Student: What is the starting design, and how does it sit on its target?

Tutor: It is a 64-residue minibinder that lays two helices against a bacterial CRM domain-containing protein. Every structure and outcome here is computed, not measured in an experiment.

Student: These are the sequences.

Target: MLTGKQKRHLRALGHSLKPIIQIGKKEIEEALINEVNAALEHHELIKVKLLESCMLDKHESSEMLARACNAQVAQILGRTFLLYRPAETPVIVLPAAAKPARAQS

Starting binder: QPPIEDLSEAELDRQMAEARAAFRASVGGPRGDQDFERFAVLYELKKRRLRRRARRRRRRRRRQ

Structure prediction before any mutation:
Amino acid sequence: MLTGKQKRHLRALGHSLKPIIQIGKKEIEEALINEVNAALEHHELIKVKLLESCMLDKHESSEMLARACNAQVAQILGRTFLLYRPAETPVIVLPAAAKPARAQS
Amino acid sequence: QPPIEDLSEAELDRQMAEARAAFRASVGGPRGDQDFERFAVLYELKKRRLRRRARRRRRRRRRQ
Repeated sequence: MLTGKQKRHLRALGHSLKPIIQIGKKEIEEALINEVNAALEHHELIKVKLLESCMLDKHESSEMLARACNAQVAQILGRTFLLYRPAETPVIVLPAAAKPARAQS
Repeated sequence: QPPIEDLSEAELDRQMAEARAAFRASVGGPRGDQDFERFAVLYELKKRRLRRRARRRRRRRRRQ
């Protein structure tokens, strides 16, 4: 699970990314999941855009793709979200996890 | 209550709308994971039925 510090780092990296994955009227089906998996394997961090034709909202679609692709959501902003999944040898270097002082469940 | 597989299309749509609303209200909270799982199960059932309906239409066309 990403820490707040790690999410902030990923958001900074993702600010200028263009959305290379778009979710439209077909919503989330196997073809989209395969496309997202390939994009994550190549880029580790990607921006996804919800088209106006998509009936899923940003929380439904981000959670659904994150679980289907074993990825984590680094940001939800407007009708876009960032997905992150490190490669086996990560190219993106995350800041070290802060020592947990107060965990919330 | 009938098994989820036996829901009519109208009941499936109604329950999916309810699960969707519940998840949207509980995102980030303690019920978020549970509410999402209920929505996801209903969503997957809906997608499965749509695929089965499309296969039946293709078989009927081939009978011509």

Which residues meet?

Tutor: On the binder's first helix, Arg20 forms a salt bridge with target Glu60, and Arg24 with target Asp57 and Glu60. Binder Phe23 and, in the following loop, Val27 lean on target His59. On the second helix, Phe36, Phe39 and Tyr43 gather around target Met64, Asp33 and Glu37 pair with target Arg67, and Lys47 reaches the target loop around Lys26.

Student: The first mutant swaps binder Phe23 to Thr, Asp33 to Trp and Tyr43 to Ile. How does it fare?

Tutor: It is a large predicted loss. Phe23 covered target His59, Glu60 and Glu63, while Tyr43 lay against target Leu56 and Met64 and hydrogen-bonded to Glu27 and the Ile28 backbone. The shorter replacements probably cannot reach as far, and Trp33 cannot form a salt bridge. No reliable placement emerges, so new contacts are unknown.

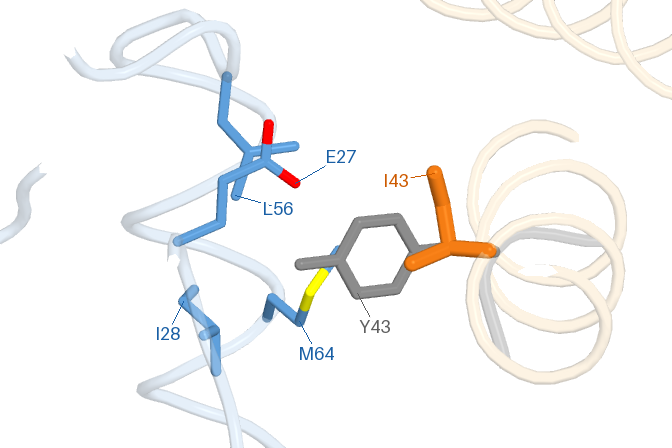
Tyr43 to Ile, overlaid on the earlier pose near target Glu27, Ile28, Leu56 and Met64, with the old side chain gray, the new one orange and target residues blue. Each close-up shows one of several predicted models, with close polar atoms joined by dashes; some don't hold up in repeat predictions, and the text doesn't count them.

Student: What about Pro3 to Glu, Arg20 to Leu and Gly29 to Arg?

Tutor: That mutant badly underperforms in silico, leaving its position uncertain. Only Arg20 had a steady contact, and leucine cannot keep its salt bridge to target Glu60. That is my main suspect, though replacing proline and glycine could also disturb the binder's loops.

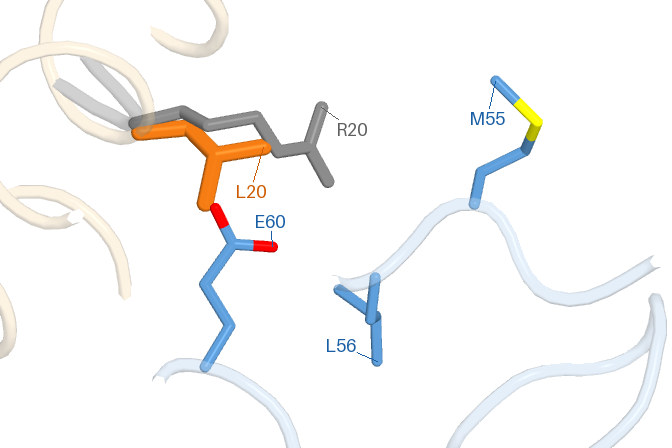
Arg20 to Leu, overlaid on the earlier pose near target Met55, Leu56 and Glu60.

Student: And Glu44 to Gln with Arg62 to Pro?

Tutor: The pair is predicted to be harmless, though no better. Neither position holds the target steadily before or after. Binder Lys47 slips off target Glu29 without apparent cost. The starting design remains the current lead.

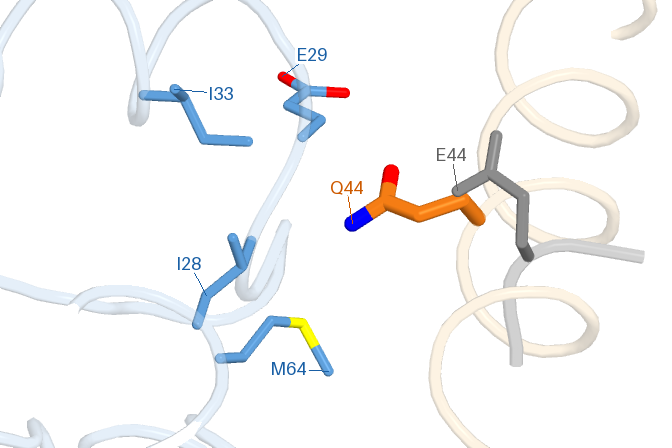
Glu44 to Gln, with target Ile28, Glu29, Ile33 and Met64.

Student: How about Asp33 to Tyr and Lys47 to Leu?

Tutor: The predicted loss is large, with no dependable binding arrangement. Asp33 paired with target Arg67, while Lys47 hydrogen-bonded to the target's Lys26 backbone and rested against Glu29. Both swaps remove a charge, and either could be responsible.

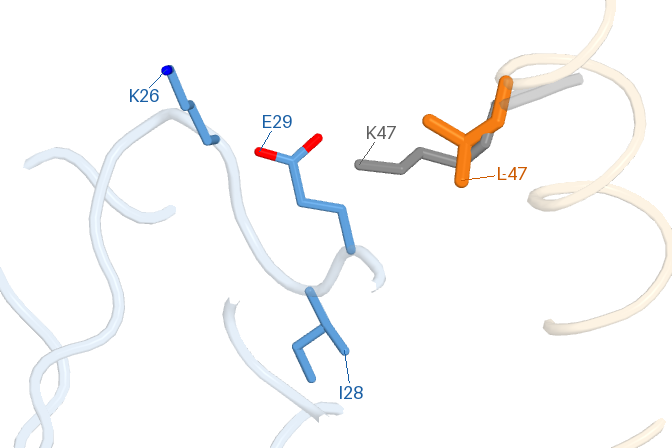
Lys47 to Leu, overlaid on the earlier pose near target Lys26, Ile28 and Glu29.

Student: Suppose Arg20 goes to Leu, Arg24 to Glu and Tyr43 to Ser?

Tutor: That is predicted to be very harmful, and the binder finds no clear seat. Both arginines complemented the target's acidic Asp57 and Glu60 patch, which Glu24 would probably repel. Serine keeps a hydroxyl but lacks the ring that carried it toward target Glu27.

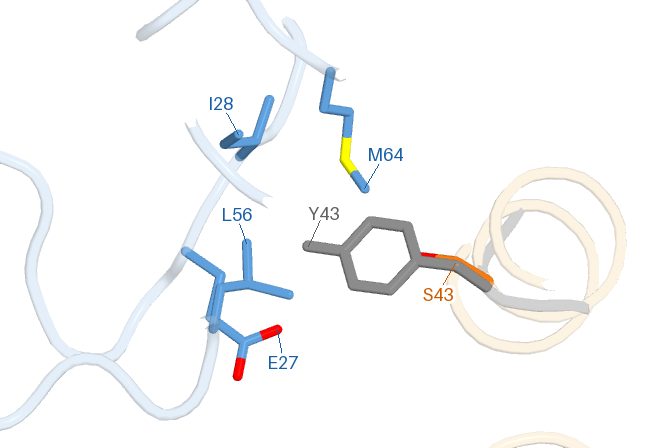
Tyr43 to Ser, overlaid on the earlier pose near target Glu27, Ile28, Leu56 and Met64.

Student: What of Arg20 to Leu, Phe23 to Arg and Arg24 to Glu?

Tutor: A steep predicted loss follows. The first helix gives up its original salt bridges and its ring against target His59, and cannot be placed reliably. Tyr43 is intact, so keeping it is apparently not enough.

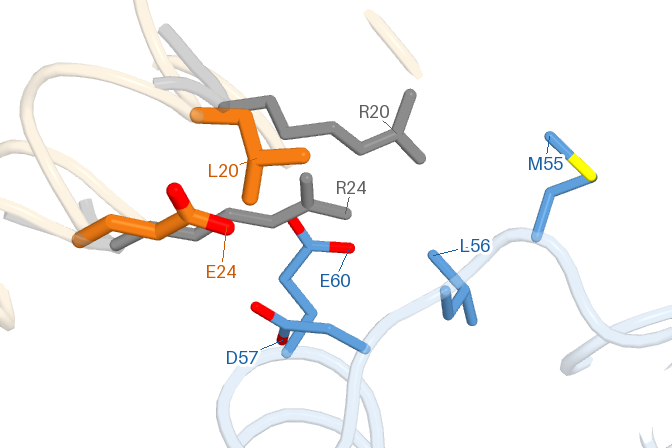
Arg20 to Leu and Arg24 to Glu, overlaid on the earlier pose near target Met55, Leu56, Asp57 and Glu60.

Student: What happens with Asp33 to Glu, Phe36 to Leu and Phe39 to Asn?

Tutor: It underperforms by a wide margin in silico, with no settled pose. Phe36 covered target Glu63, Met64 and Arg67, and Phe39 covered Leu56, Glu60 and Met64. Smaller or polar replacements probably leave that methionine poorly covered. Glu33 keeps its charge, making it a weaker suspect.

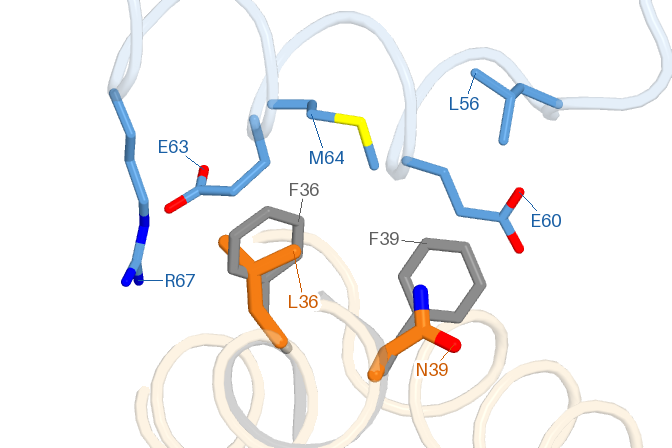
Phe36 to Leu and Phe39 to Asn, overlaid on the earlier pose near target Leu56, Glu60, Met64 and Arg67.

Student: And Phe23 to Tyr, Asp33 to Arg and Glu37 to Asn?

Tutor: These are predicted to do serious harm, leaving the complex ill-defined. Both acids that paired with target Arg67 disappear, and Arg33 would face it with a like charge. That plausibly outweighs relieving Asp33's closeness to target Glu63. Tyr23's own effect cannot be separated.

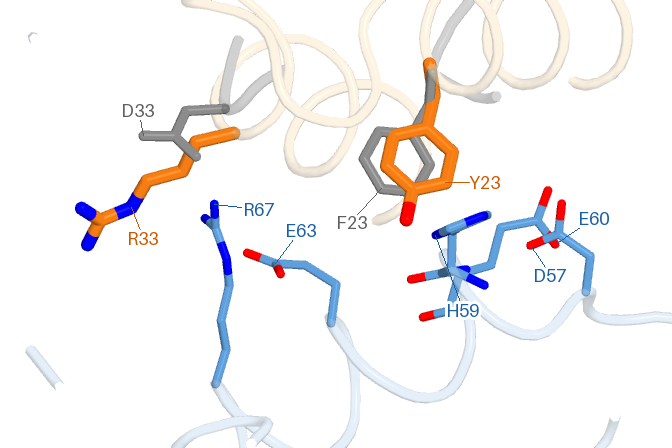
Phe23 to Tyr and Asp33 to Arg, overlaid on the earlier pose near target His59, Glu60, Glu63 and Arg67.

Student: How do Arg20 to Asn, Phe23 to Arg and Lys47 to Asn do?

Tutor: They bring a heavy predicted loss and no trustworthy pose. Short, neutral asparagine probably cannot replace the long side chains reaching target Glu60 and Lys26, and the ring beside target His59 goes too.

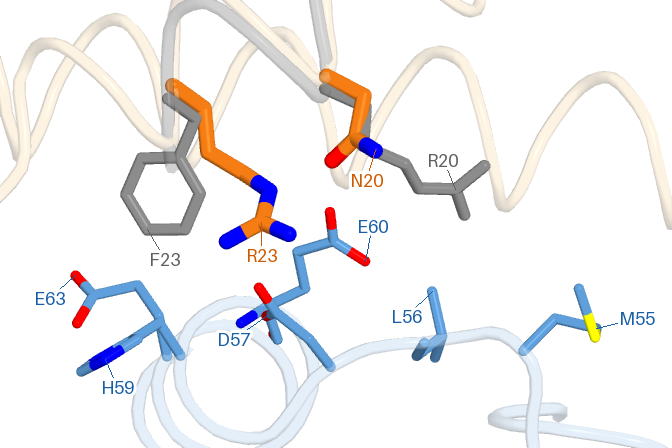
Phe23 to Arg and Arg20 to Asn, overlaid on the earlier pose near target Asp57, His59, Glu60 and Glu63.

Student: What about Arg20 to Gln with Phe36 to Ile?

Tutor: The mutant severely underperforms in silico, and its placement is doubtful. Glutamine can hydrogen-bond but offers target Glu60 no opposite charge. Isoleucine is hydrophobic but lacks the flat face that Phe36 presented to target Met64 and Arg67. Either difference may matter.

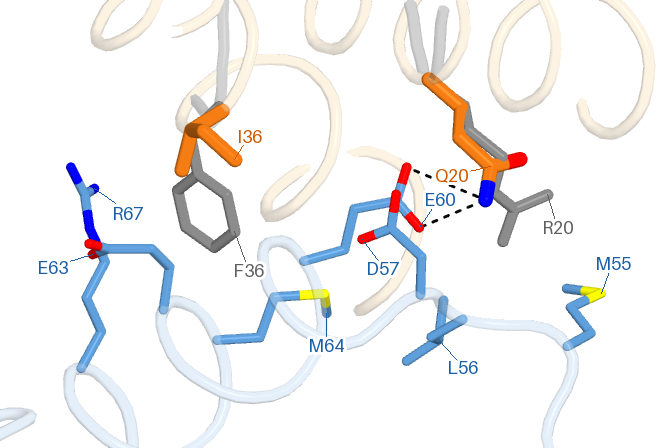
Phe36 to Ile and Arg20 to Gln, with target Glu60, Glu63, Met64 and Arg67.

Student: And Met16 to Phe, Phe23 to Tyr and Arg53 to Gln?

Tutor: This is a predicted gain, and all three swaps enter the current lead. Tyr23 stays against target His59 and Glu60, leaves Glu63, and adds a hydrogen bond to the His59 backbone. That bond may help, but positions 16 and 53, despite making no steady contact, could contribute. It also hints that Tyr23's earlier companions caused that mutant's loss.

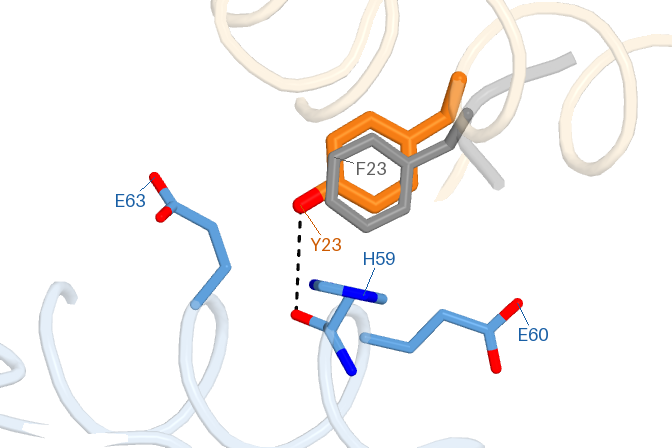
Phe23 to Tyr, with target His59, Glu60 and Glu63.

Student: From that lead, what do Tyr23 to Arg and Tyr43 to Val do?

Tutor: They are predicted to be strongly harmful, with no convincing fit. The ring that hydrogen-bonded to target His59 is gone, and valine can neither bond to target Glu27 nor, presumably, span Leu56 and Met64.

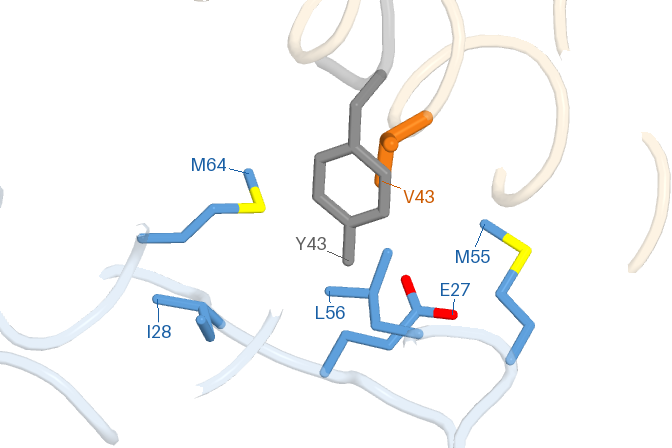
Tyr43 to Val, with target Glu27, Ile28, Met55, Leu56 and Met64.

Student: How about Glu9 to Asp, Arg62 to Pro and Arg63 to Pro?

Tutor: This mutant outperforms the current lead in silico and replaces it. Position 9, in the first helix, and the two tail positions make no steady target contact before or after, so contacts do not explain the gain.

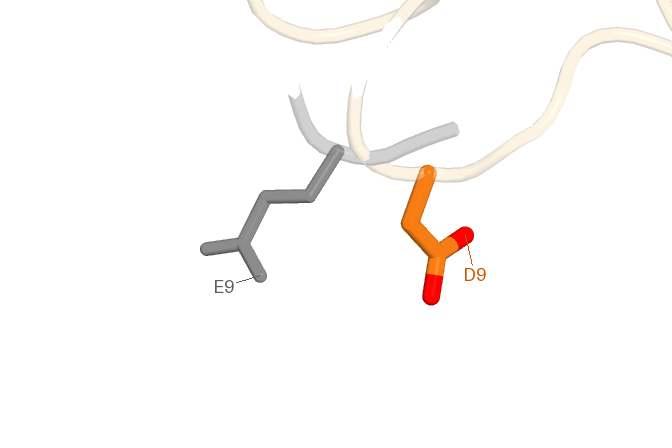
Glu9 to Asp, with no target residue near enough to draw.

Student: What about Phe36 to Tyr with Tyr43 to Leu?

Tutor: The result is a large predicted loss, without a well-defined complex. Leu43 cannot make tyrosine's hydrogen bonds to target Glu27 and the Ile28 backbone. Tyr36 keeps the ring near target Met64, but its hydroxyl might fit poorly, so the blame stays undivided.

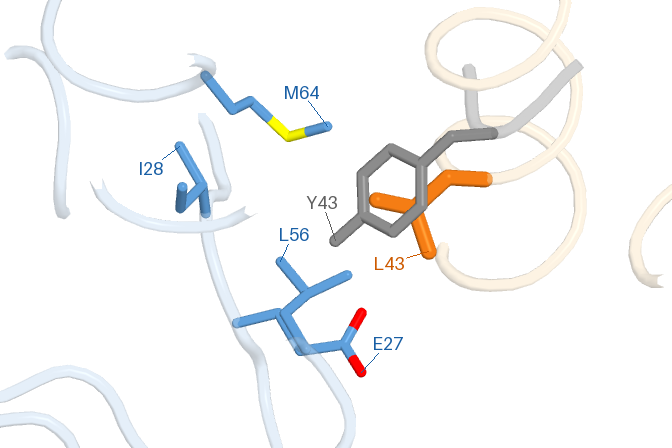
Tyr43 to Leu, with target Glu27, Ile28, Leu56 and Met64.

Student: And Arg20 to Lys, Tyr23 to Arg and Tyr43 to Asn?

Tutor: It falls far behind in silico, its pose unresolved. In the current lead, Arg20 also hydrogen-bonds to the target's Met55 backbone, which lysine might miss despite keeping the charge. With both tyrosine rings gone from their target patches too, this says little about lysine alone.

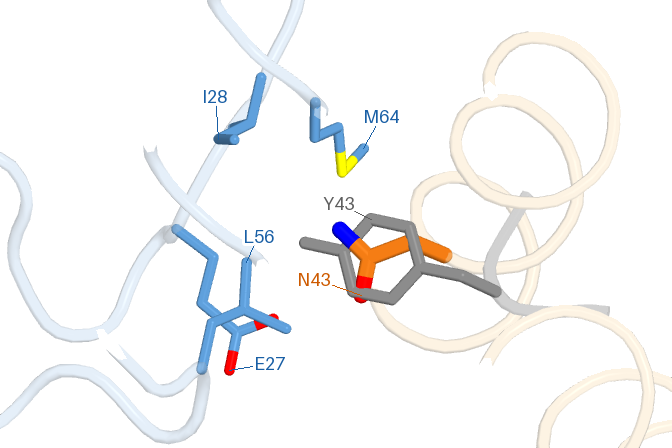
Tyr43 to Asn, with target Glu27, Ile28, Leu56 and Met64.

Student: What comes of Val27 to Lys and Lys47 to Arg?

Tutor: They are predicted to be helpful, and both join the current lead. Lys47 had salt bridges to target Glu27 and Glu29 and a hydrogen bond to the Lys26 backbone. Arg47 keeps only the Glu29 bridge but lies against both glutamates. Binder Lys27 merely grazes target His59, where valine rested, and Tyr23 loses its contacts. Meanwhile, binder Phe39 gains contact with target Leu56, and Tyr43 with Ile28 and Met55. A snugger second helix may explain the gain, though neither swap is isolated.

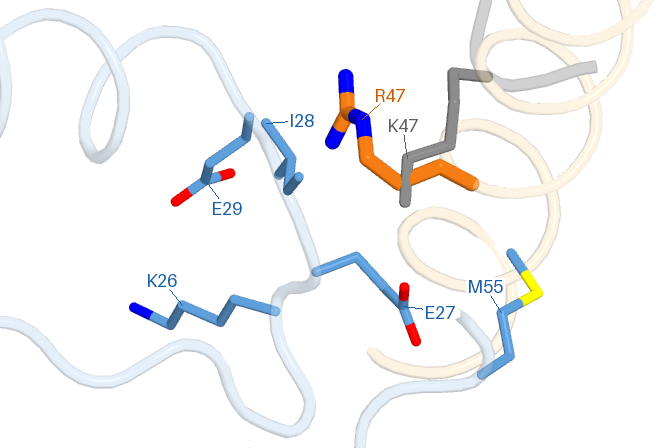
Lys47 to Arg, with target Lys26, Glu27, Ile28, Glu29 and Met55.

Student: How about Phe39 to Ala, Tyr43 to His and Arg47 to Leu?

Tutor: The predicted loss is severe, and no credible pose remains. Alanine probably leaves a gap over target Leu56 and Met64, histidine is shorter than tyrosine, and leucine cannot form the salt bridge to target Glu29.

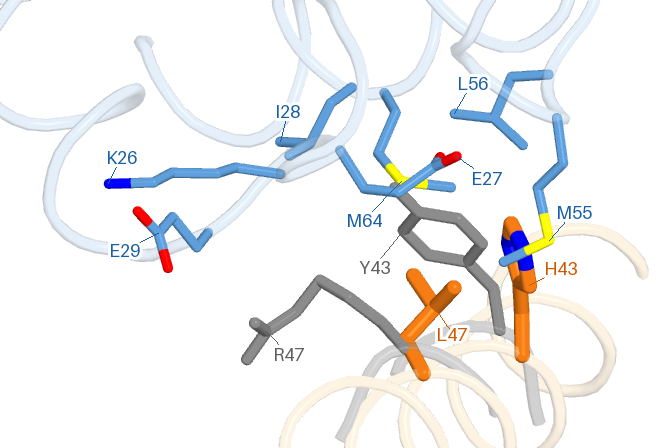
Tyr43 to His and Arg47 to Leu, overlaid on the earlier pose near target Glu27, Glu29, Leu56 and Met64.

Student: Which design is best overall?

Tutor: The one carrying Asp9, Phe16, Tyr23, Lys27, Arg47, Gln53, Pro62 and Pro63. It far outperforms the start in silico, with a confidently predicted interface.

Final binder: QPPIEDLSDAELDRQFAEARAAYRASKGGPRGDQDFERFAVLYELKRRRLRRQARRRRRRRPPQ

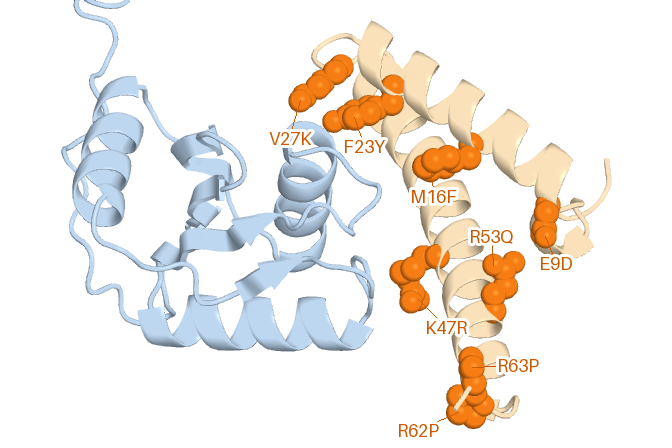
The final complex, with the target pale blue, the binder pale orange and side chains that differ from the start as orange spheres.

Student: So what does this target want from a binder?

Tutor: The predictions favor aromatic rings flanked by complementary charges. Binder Phe36, Phe39 and Tyr43 cover the surface around target Leu56 and Met64, with Tyr43 also hydrogen-bonding to the target's Glu27 and Ile28 loop. Binder Arg20 and Arg24 meet the Asp57 and Glu60 patch, Asp33 meets target Arg67, and Arg47 and Arg51 meet target Glu29. Position 23 is less certain, since its tyrosine ends up without steady contact.

The predictions disfavor shrinking those three central rings or removing or reversing the paired charges. Because swaps always came in groups, that warning is firmer for the pattern than for any single residue.